The target was a glyoxalase/fosfomycin resistance/dioxygenase domain-containing protein from Enterococcus.

Target sequence: MYQQLTANLMVDSIEETLVFYQEKLSFSLVASVPNDEGYLQFAIVEKDGLHLMFQERRNLIKEYPMLETSATKPGITLFIKVTDFDQLYQSLKSNVTLAADLHETFYGTKEFAILDNSGYVLTFAES

Starting nanobody, numbered sequentially rather than by an antibody scheme: QVQLQESGGGLVQPGGSLRLSCAASGTSLSNLFMGWYRQAPGKERELVASIIMETSTNYAESVEGRFTISRDNVKNTLYLQMNSLKPEDTAMYYCRDLLGTSWGQGTQVTVSS

Co-folded model of the target and the binder:
């Protein structure tokens, strides 16, 4: 059966992405792979048992040529359920770009969404 | 279910060597991103070495040049070769899937003068 699912996000700079995820979202670096020039081509980050993977655009396209693009254009969003929602919102709202400000969904939960450094939308929802 | 069993710890003198083993069952290690973590008394667990893809290894600065992570896909076993051991390497050592959430029992390494 399926055992684990982890998103692998195309990014233009893993170094800049790590700065964003570590400093703004408190993720920790778990592993990285440099290219021949010493820049990172792949990284894994973790927070609270949740993982994300990032792969540098040119390197990812070599592995999967059907993903060819001249610039990273995020085509997915991430939906993240959290505890301590109000505290998270207060800590982030003036420190990141909001994609959607605090609102209540039609089914009665609070949400907001941010943009990461590459333009990926992360929606945080109250558990 | 993936099951991981650490072994090979022990008491060694500074400058000595140990080789830790991590036997895996329930899946092939070649399908996993693997790492060795350690936890000293009163400290948080820290990643000391990882291996992803066949040849991409990463090391904490404190162990680089002294520790070597490797795996044997035939024996389905992950290894950590620890050379030039120092008292600060004293810790419980754990192997883990980097993307996993569970911990094994670990194996104790004690480096004392």
């Amino acid at each position: 059966m399926y055992q684990q699912l982890t998103a692998n996000l195309m990014v233009d700079s893993i170094e800049e992405t790590l700065v964003f995820y570590q400093e703004k979202l408190s993720f920790s670096l778990v592993a990285s792979v440099p290219n021949d020039e010493g820049y990172l081509q792949f990284a894994i980050v973790e927070k609270d048992g949740l993982h994300l993977m990032f792969q540098e655009r040119r390197n990812l396209i070599k592995e999967y040529p059907m993903l060819e693009t001249s610039a990273t254009k995020p085509g997915i969003t991430l939906f993240i359920k959290v505890t301590d929602f109000d505290q998270l919102y207060q800590s982030l709202k003036s420190n990141v770009t909001l994609a959607a400000d605090l609102h209540e969904t039609f089914y009665g939960t609070k949400e907001f969404a941010i943009l990461d450094n590459s333009g990926y939308v992360l929606t945080f929802a109250e558990s | 279910q993936v099951q991981l069993q650490e072994s090979g710890g022990g008491l060694v003198q500074p400058g000595g060597s140990l080789r830790l083993s991590c036997a895996a069952s329930g899946t092939s290690l070649s399908n996993l991103f693997m790492g060795w973590y350690r936890q000293a008394p009163g400290k948080e667990r820290e990643l000391v070495a990882s291996i992803i893809m066949e040849t991409s290894t990463n090391y904490a600065e404190s162990v680089e040049g002294r520790f070597t992570i490797s795996r044997d896909n035939v024996k389905n076993t992950l290894y950590l070769q620890m050379n030039s051991l120092k008292p600060e390497d004293t810790a419980m050592y754990y192997c883990r899937d980097l993307l996993g959430t569970s911990w094994g029992q670990g194996t104790q390494v004690t480096v004392s003068s």

All structures and binding effects described here were predicted by computation, and none was measured.

## Mutant 1: Asp97Gln and Leu99Ser

Binding was evaluated for Asp97Gln with Leu99Ser, both in CDR3, which were predicted to hurt it severely. In the parent, here the starting nanobody, Leu99 lay against the target's Ile44 and His51, while Asp97 only grazed its Gln4. The mutant could not be placed reliably on the target. Small, polar serine probably replaced leucine's nonpolar surface poorly, although either substitution could have been responsible.

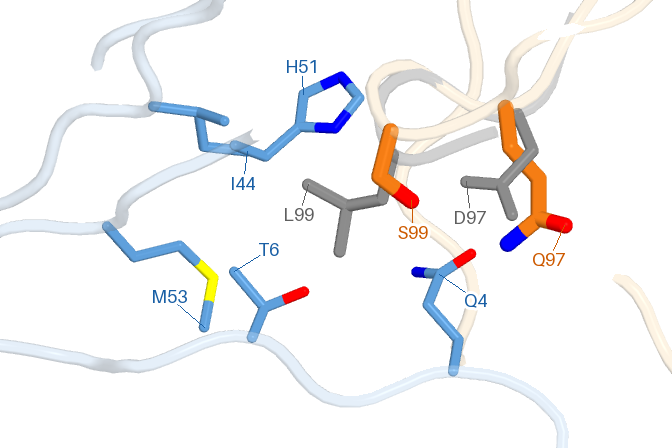
Asp97Gln and Leu99Ser overlaid on the parent's pose near target Gln4, Ile44 and His51, with old side chains gray, new ones orange and target residues blue. Only one of the repeated predictions is pictured each time, with dashes for its possible hydrogen bonds; the discussion ignores those that don't recur across predictions.

## Mutant 2: Asn58Ser and Leu98Arg

With Asn58Ser in CDR2 and Leu98Arg in CDR3, predicted affinity fell sharply. The parent's Asn58 had hydrogen-bonded to the backbone of target Ser32, and its Leu98 had rested on target Val30 while making a backbone hydrogen bond to His51. No dependable binding mode emerged. Serine may have been too short to reach, or arginine's charge unwelcome beside a valine.

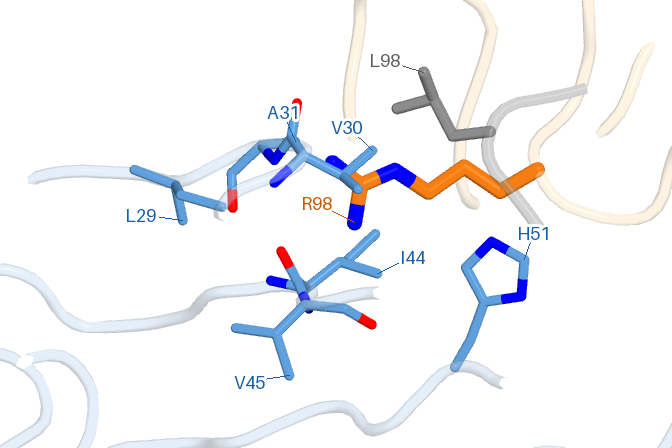
Leu98Arg overlaid on the parent's pose near target Val30, Ile44 and His51.

## Mutant 3: Ile52Val and Asn58Leu

Modelled binding strength for the CDR2 mutant carrying Ile52Val and Asn58Leu seemed far higher than for the parent. Ile52 had touched the target's Ala31, Val33 and Phe42, whereas the shorter valine kept only Val33. Leu58 gave up the hydrogen bond to target Ser32 and settled against Leu29 and Val30.

Covering nonpolar side chains on this target strand plausibly outweighed a hydrogen bond for which water could compete, though neither substitution was tested alone. This mutant became the parent.

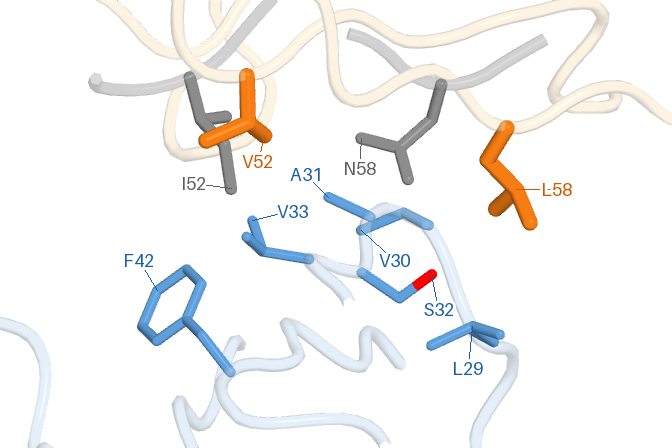
Ile52Val and Asn58Leu beside target Leu29, Val30, Ser32 and Val33.

## Mutant 4: Phe33Val and Leu99Tyr

Given Phe33Val in CDR1 and Leu99Tyr, the nanobody was expected to bind much worse. The parent's Phe33 had lain against target Phe42 and Ile44. Its Leu99 had contacted Ile44 and His51, with a backbone hydrogen bond to Gln4. The mutant's position on the target was uncertain. Valine may have left a gap where the ring had been, or tyrosine may have crowded the leucine's site.

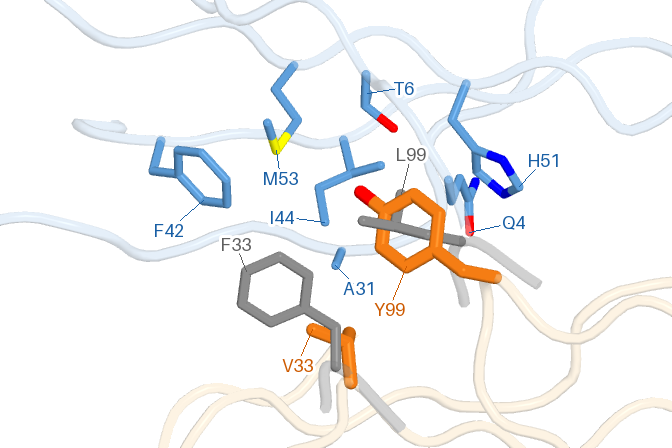
Phe33Val and Leu99Tyr with target Gln4, Phe42, Ile44 and His51.

## Mutant 5: Leu98Glu and Gly100Gln

Leu98Glu and Gly100Gln were evaluated together and, in the prediction, greatly weakened binding. Leu98 had supplied the CDR3 contact with target Val30, while Gly100 had only brushed Gln4 and His51. No convincing complex was obtained. Like arginine earlier, glutamate put a charge beside a nonpolar target residue, a possible common cause, although both mutants carried a second substitution.

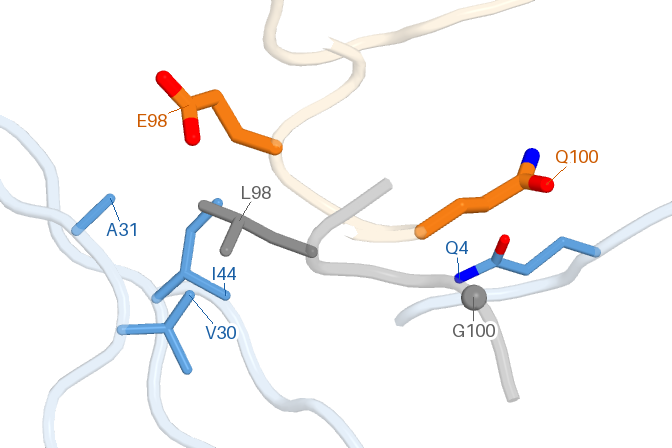
Leu98Glu and Gly100Gln near target Gln4, Val30 and Ile44.

## Mutant 6: Phe33Pro

With Phe33Pro alone, expected affinity decreased. Proline retained the contact with target Ile44 but lost the one with Phe42. This single substitution suggested that the reach of the aromatic ring mattered, though proline could also have altered the CDR1 backbone.

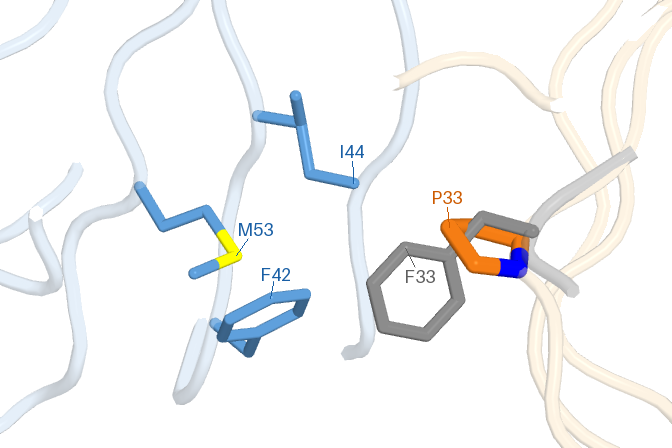
Phe33Pro beside target Phe42, Ile44 and Met53.

## Mutant 7: Gly100Ala

Computed binding strength for Gly100Ala seemed about level with the parent's. Where glycine had scarcely met the target's Gln4 and His51, alanine made a backbone hydrogen bond to Gln4. The position evidently tolerated a methyl group, but the new bond brought no clear benefit, and the parent kept its glycine.

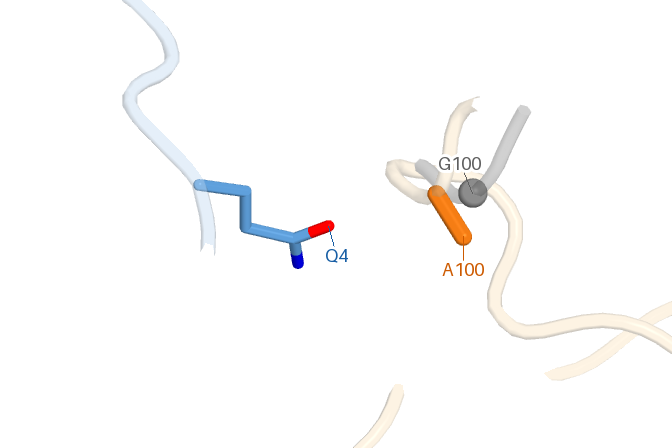
Gly100Ala beside target Gln4.

## Mutant 8: Met53Gly and Ser56Ala

Once given Met53Gly and Ser56Ala in CDR2, the nanobody was predicted to bind better. Met53 had only skimmed target Val33, and glycine made no lasting contact. Ala56 rested on Val33 as serine had.

The contacts alone did not explain the gain. Removing a hydroxyl beside valine may have helped, or glycine may have eased the loop's turn. Both substitutions were carried into the new parent.

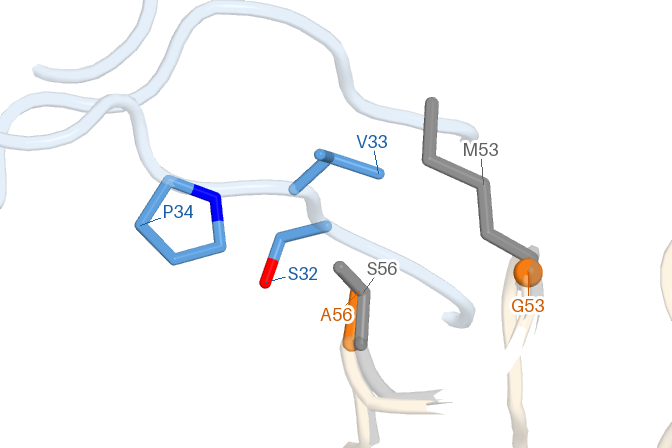
Met53Gly and Ser56Ala near target Ser32, Val33 and Pro34.

## Mutant 9: Phe33Trp and Leu99Gly

Binding was evaluated for Phe33Trp with Leu99Gly, a pair predicted to impair it badly. In this parent, Phe33 still met target Phe42 and Ile44, while Leu99 touched Thr6 and His51 and hydrogen-bonded to Gln4 through the backbone. The mutant found no reliable placement. Glycine removed the leucine side chain and probably loosened CDR3, while tryptophan may have been too large for its site.

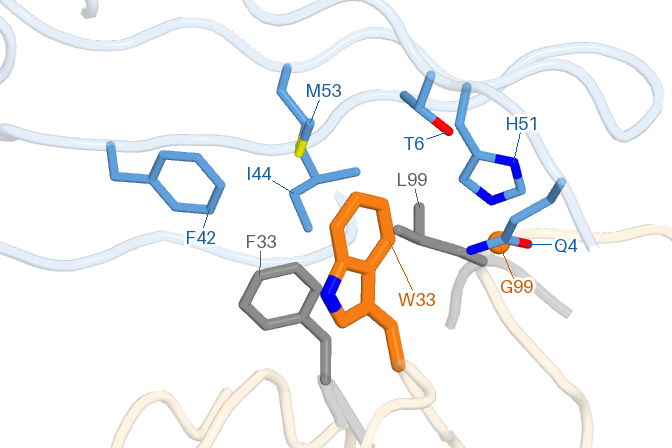
Phe33Trp and Leu99Gly with target Thr6, Phe42, Ile44 and His51.

## Mutant 10: Val52Phe

With Val52Phe, modelled affinity declined. Valine had sat against target Val33, but the larger ring hardly touched it. Elsewhere, the nanobody's Phe33 gained contacts with target Ala31 and Val33, and its framework Tyr37 formed a hydrogen bond to target Glu46. These additions did not compensate, suggesting that a compact, branched side chain fitted position 52 better than a ring.

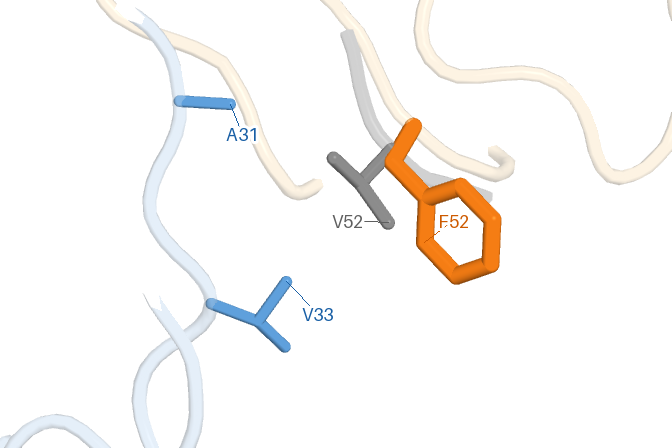
Val52Phe beside target Ala31 and Val33.

## Mutant 11: Leu58Val and Leu98Ser

For the mutant combining Leu58Val and Leu98Ser, predicted binding strength was far below the parent's. Leu58 had spanned the target's Leu29, Val30 and Ala31, and Leu98 had made its backbone hydrogen bond to His51. The complex could not be modelled with confidence. Both substitutions removed nonpolar bulk, and either may have left the target strand poorly covered.

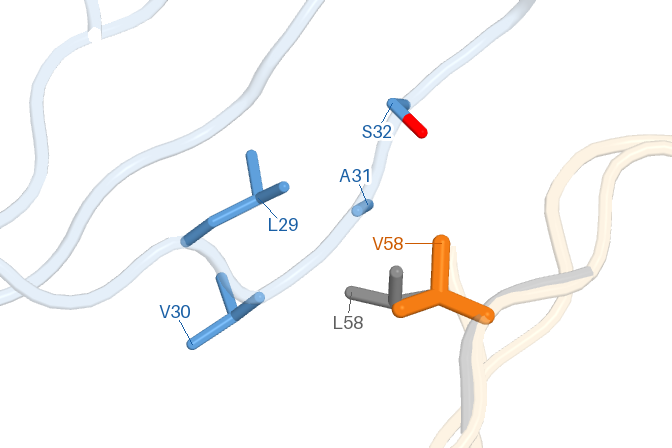
Leu58Val overlaid on the parent's pose near target Leu29, Val30 and Ala31.

## Mutant 12: Ala56Pro and Leu58Ile

Given Ala56Pro and Leu58Ile, the nanobody appeared in the model to bind much worse. Proline lost alanine's contact with target Val33, and isoleucine kept Leu29 and Ala31 but no longer reached Val30. A new contact between nanobody Thr57 and target Ser32 did not make up the difference. Proline's rigid backbone, isoleucine's branching close to the main chain, or both may have spoiled the fit of CDR2.

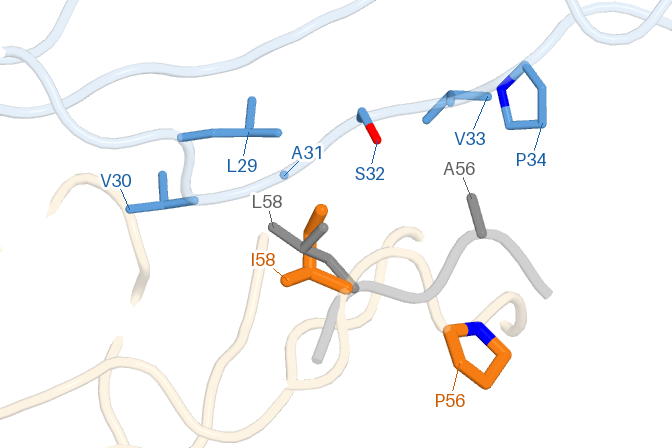
Ala56Pro and Leu58Ile along the target strand from Leu29 to Pro34.

## Mutant 13: Leu98Ile

Binding was evaluated for Leu98Ile, which was predicted to help. In this parent, Leu98 retained the backbone hydrogen bond to target His51 but lacked its earlier contact with Val30. Isoleucine kept the bond and restored the contact, and nanobody Tyr37 gained a hydrogen bond to target Glu46.

Because the two residues are isomers, the gain probably came from shape, with isoleucine presenting its nonpolar surface better to Val30. This mutant became the parent.

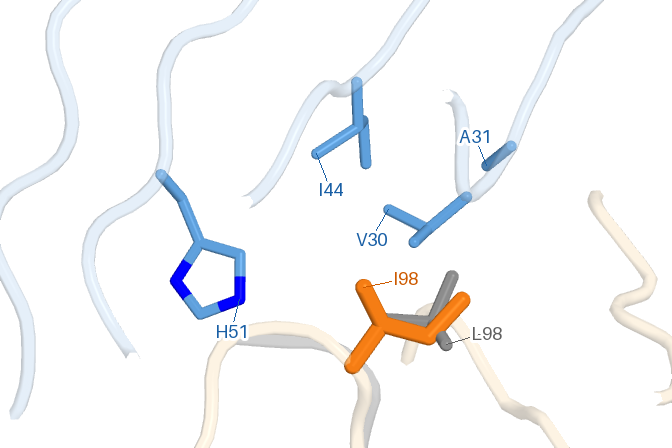
Leu98Ile beside target Val30, Ala31, Ile44 and His51.

## Mutant 14: Arg96Tyr and Ile98Leu

With Arg96Tyr and the reversion Ile98Leu, computed affinity decreased. Arg96 in CDR3 had formed a salt bridge with target Glu46, whereas uncharged tyrosine made no persistent contact. Leu98 kept its backbone bond to target His51 but lost Val30. Hydrogen bonds from nanobody Tyr37 to Glu46 and from nanobody Asp97 to Gln4 also disappeared. The preceding mutant had already shown leucine to be less favorable, so the cost of losing the salt bridge remained unclear.

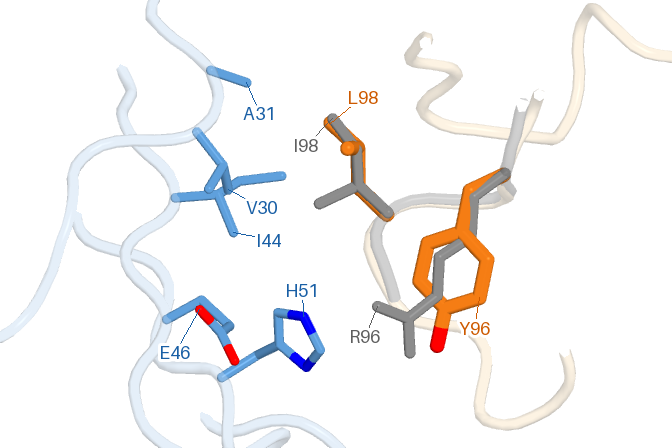
Arg96Tyr and Ile98Leu with target Val30, Glu46 and His51.

## Mutant 15: Ala56Phe and Gly100Tyr

Modelled binding strength for Ala56Phe with Gly100Tyr seemed much lower than for the parent. Phe56 kept alanine's contact with target Val33 and added Pro34, while Tyr100 merely grazed Gln4 and lost glycine's faint contact with His51. The nanobody's Tyr37 and Asp97 lost their hydrogen bonds to target Glu46 and Gln4, respectively. One or both rings may have shifted the nanobody enough to disturb these polar contacts.

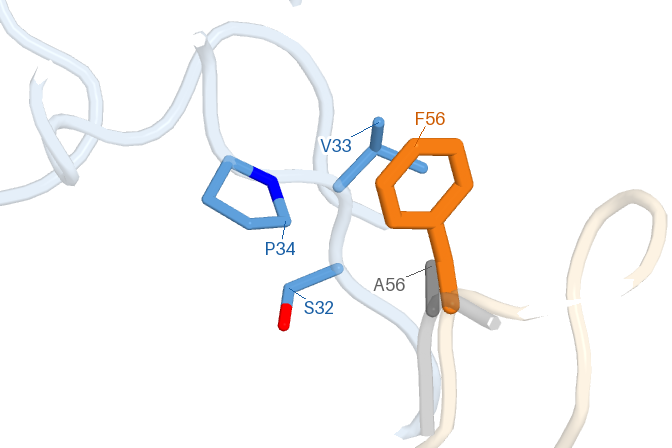
Ala56Phe beside target Ser32, Val33 and Pro34.

## Mutant 16: Asp97Leu and Leu99Tyr

Given Asp97Leu and Leu99Tyr, the nanobody was expected to bind far worse. Asp97 had hydrogen-bonded to target Gln4, which a leucine side chain cannot do, and Leu99 had lain against Ile44 and His51. No trustworthy arrangement of the complex emerged. Tyrosine at 99 had now accompanied a large predicted loss twice, suggesting a poor fit, but it was never tested alone.

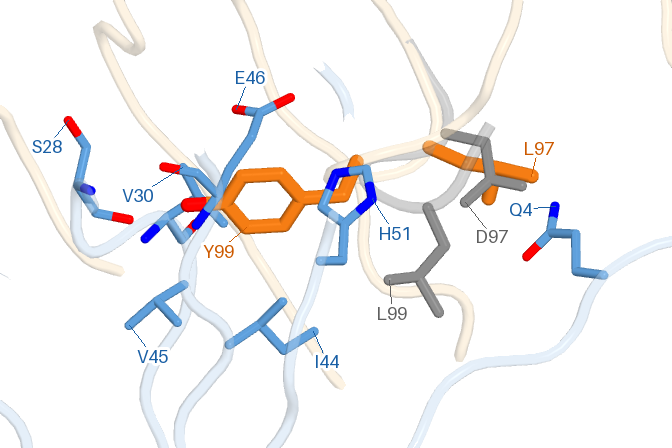
Asp97Leu and Leu99Tyr overlaid on the parent's pose near target Gln4, Ile44 and His51.

## What the predictions favored

The best design was mutant 13, which carried Ile52Val, Met53Gly, Ser56Ala, Asn58Leu and Leu98Ile. Its interface was modelled with confidence, and it was predicted to bind far better than the starting nanobody.

Final sequence: QVQLQESGGGLVQPGGSLRLSCAASGTSLSNLFMGWYRQAPGKERELVASIVGETATLYAESVEGRFTISRDNVKNTLYLQMNSLKPEDTAMYYCRDILGTSWGQGTQVTVSS

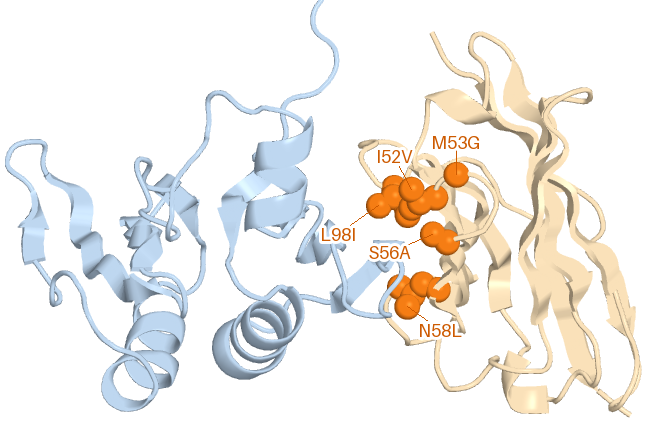
The whole final complex, with the target pale blue, the nanobody pale orange and side chains that differ from the start as orange spheres.

The predictions favored closely fitted aliphatic side chains along the target strand from Leu29 to Val33. The nanobody's Leu58 covered Leu29, Val30 and Ala31, its Ile98 and Leu47 met Val30, and its compact Val52 and Ala56 met Val33. Nanobody position 53 needed no side chain. On the neighboring target surface, the preference was for phenylalanine at nanobody position 33, against Phe42 and Ile44, and leucine at 99, against Ile44 and His51, although Leu99 was only ever replaced in double mutants.

Polar contacts completed the favored interface. The nanobody's Arg96 and Tyr37 engaged target Glu46, Asp97 bonded to Gln4, and Ser50 and Ile98 made hydrogen bonds involving the backbone with Val30 and His51, respectively. Their individual worth was not established.

Single substitutions argued against proline at nanobody position 33 and phenylalanine at 52. Less certainly, double mutants argued against charged or small polar residues at 98, very small residues or tyrosine at 99, valine or isoleucine at 58, proline at 56, and large rings at 56 or 100. Overall, the predictions favored nonpolar side chains of the right shape over added bulk.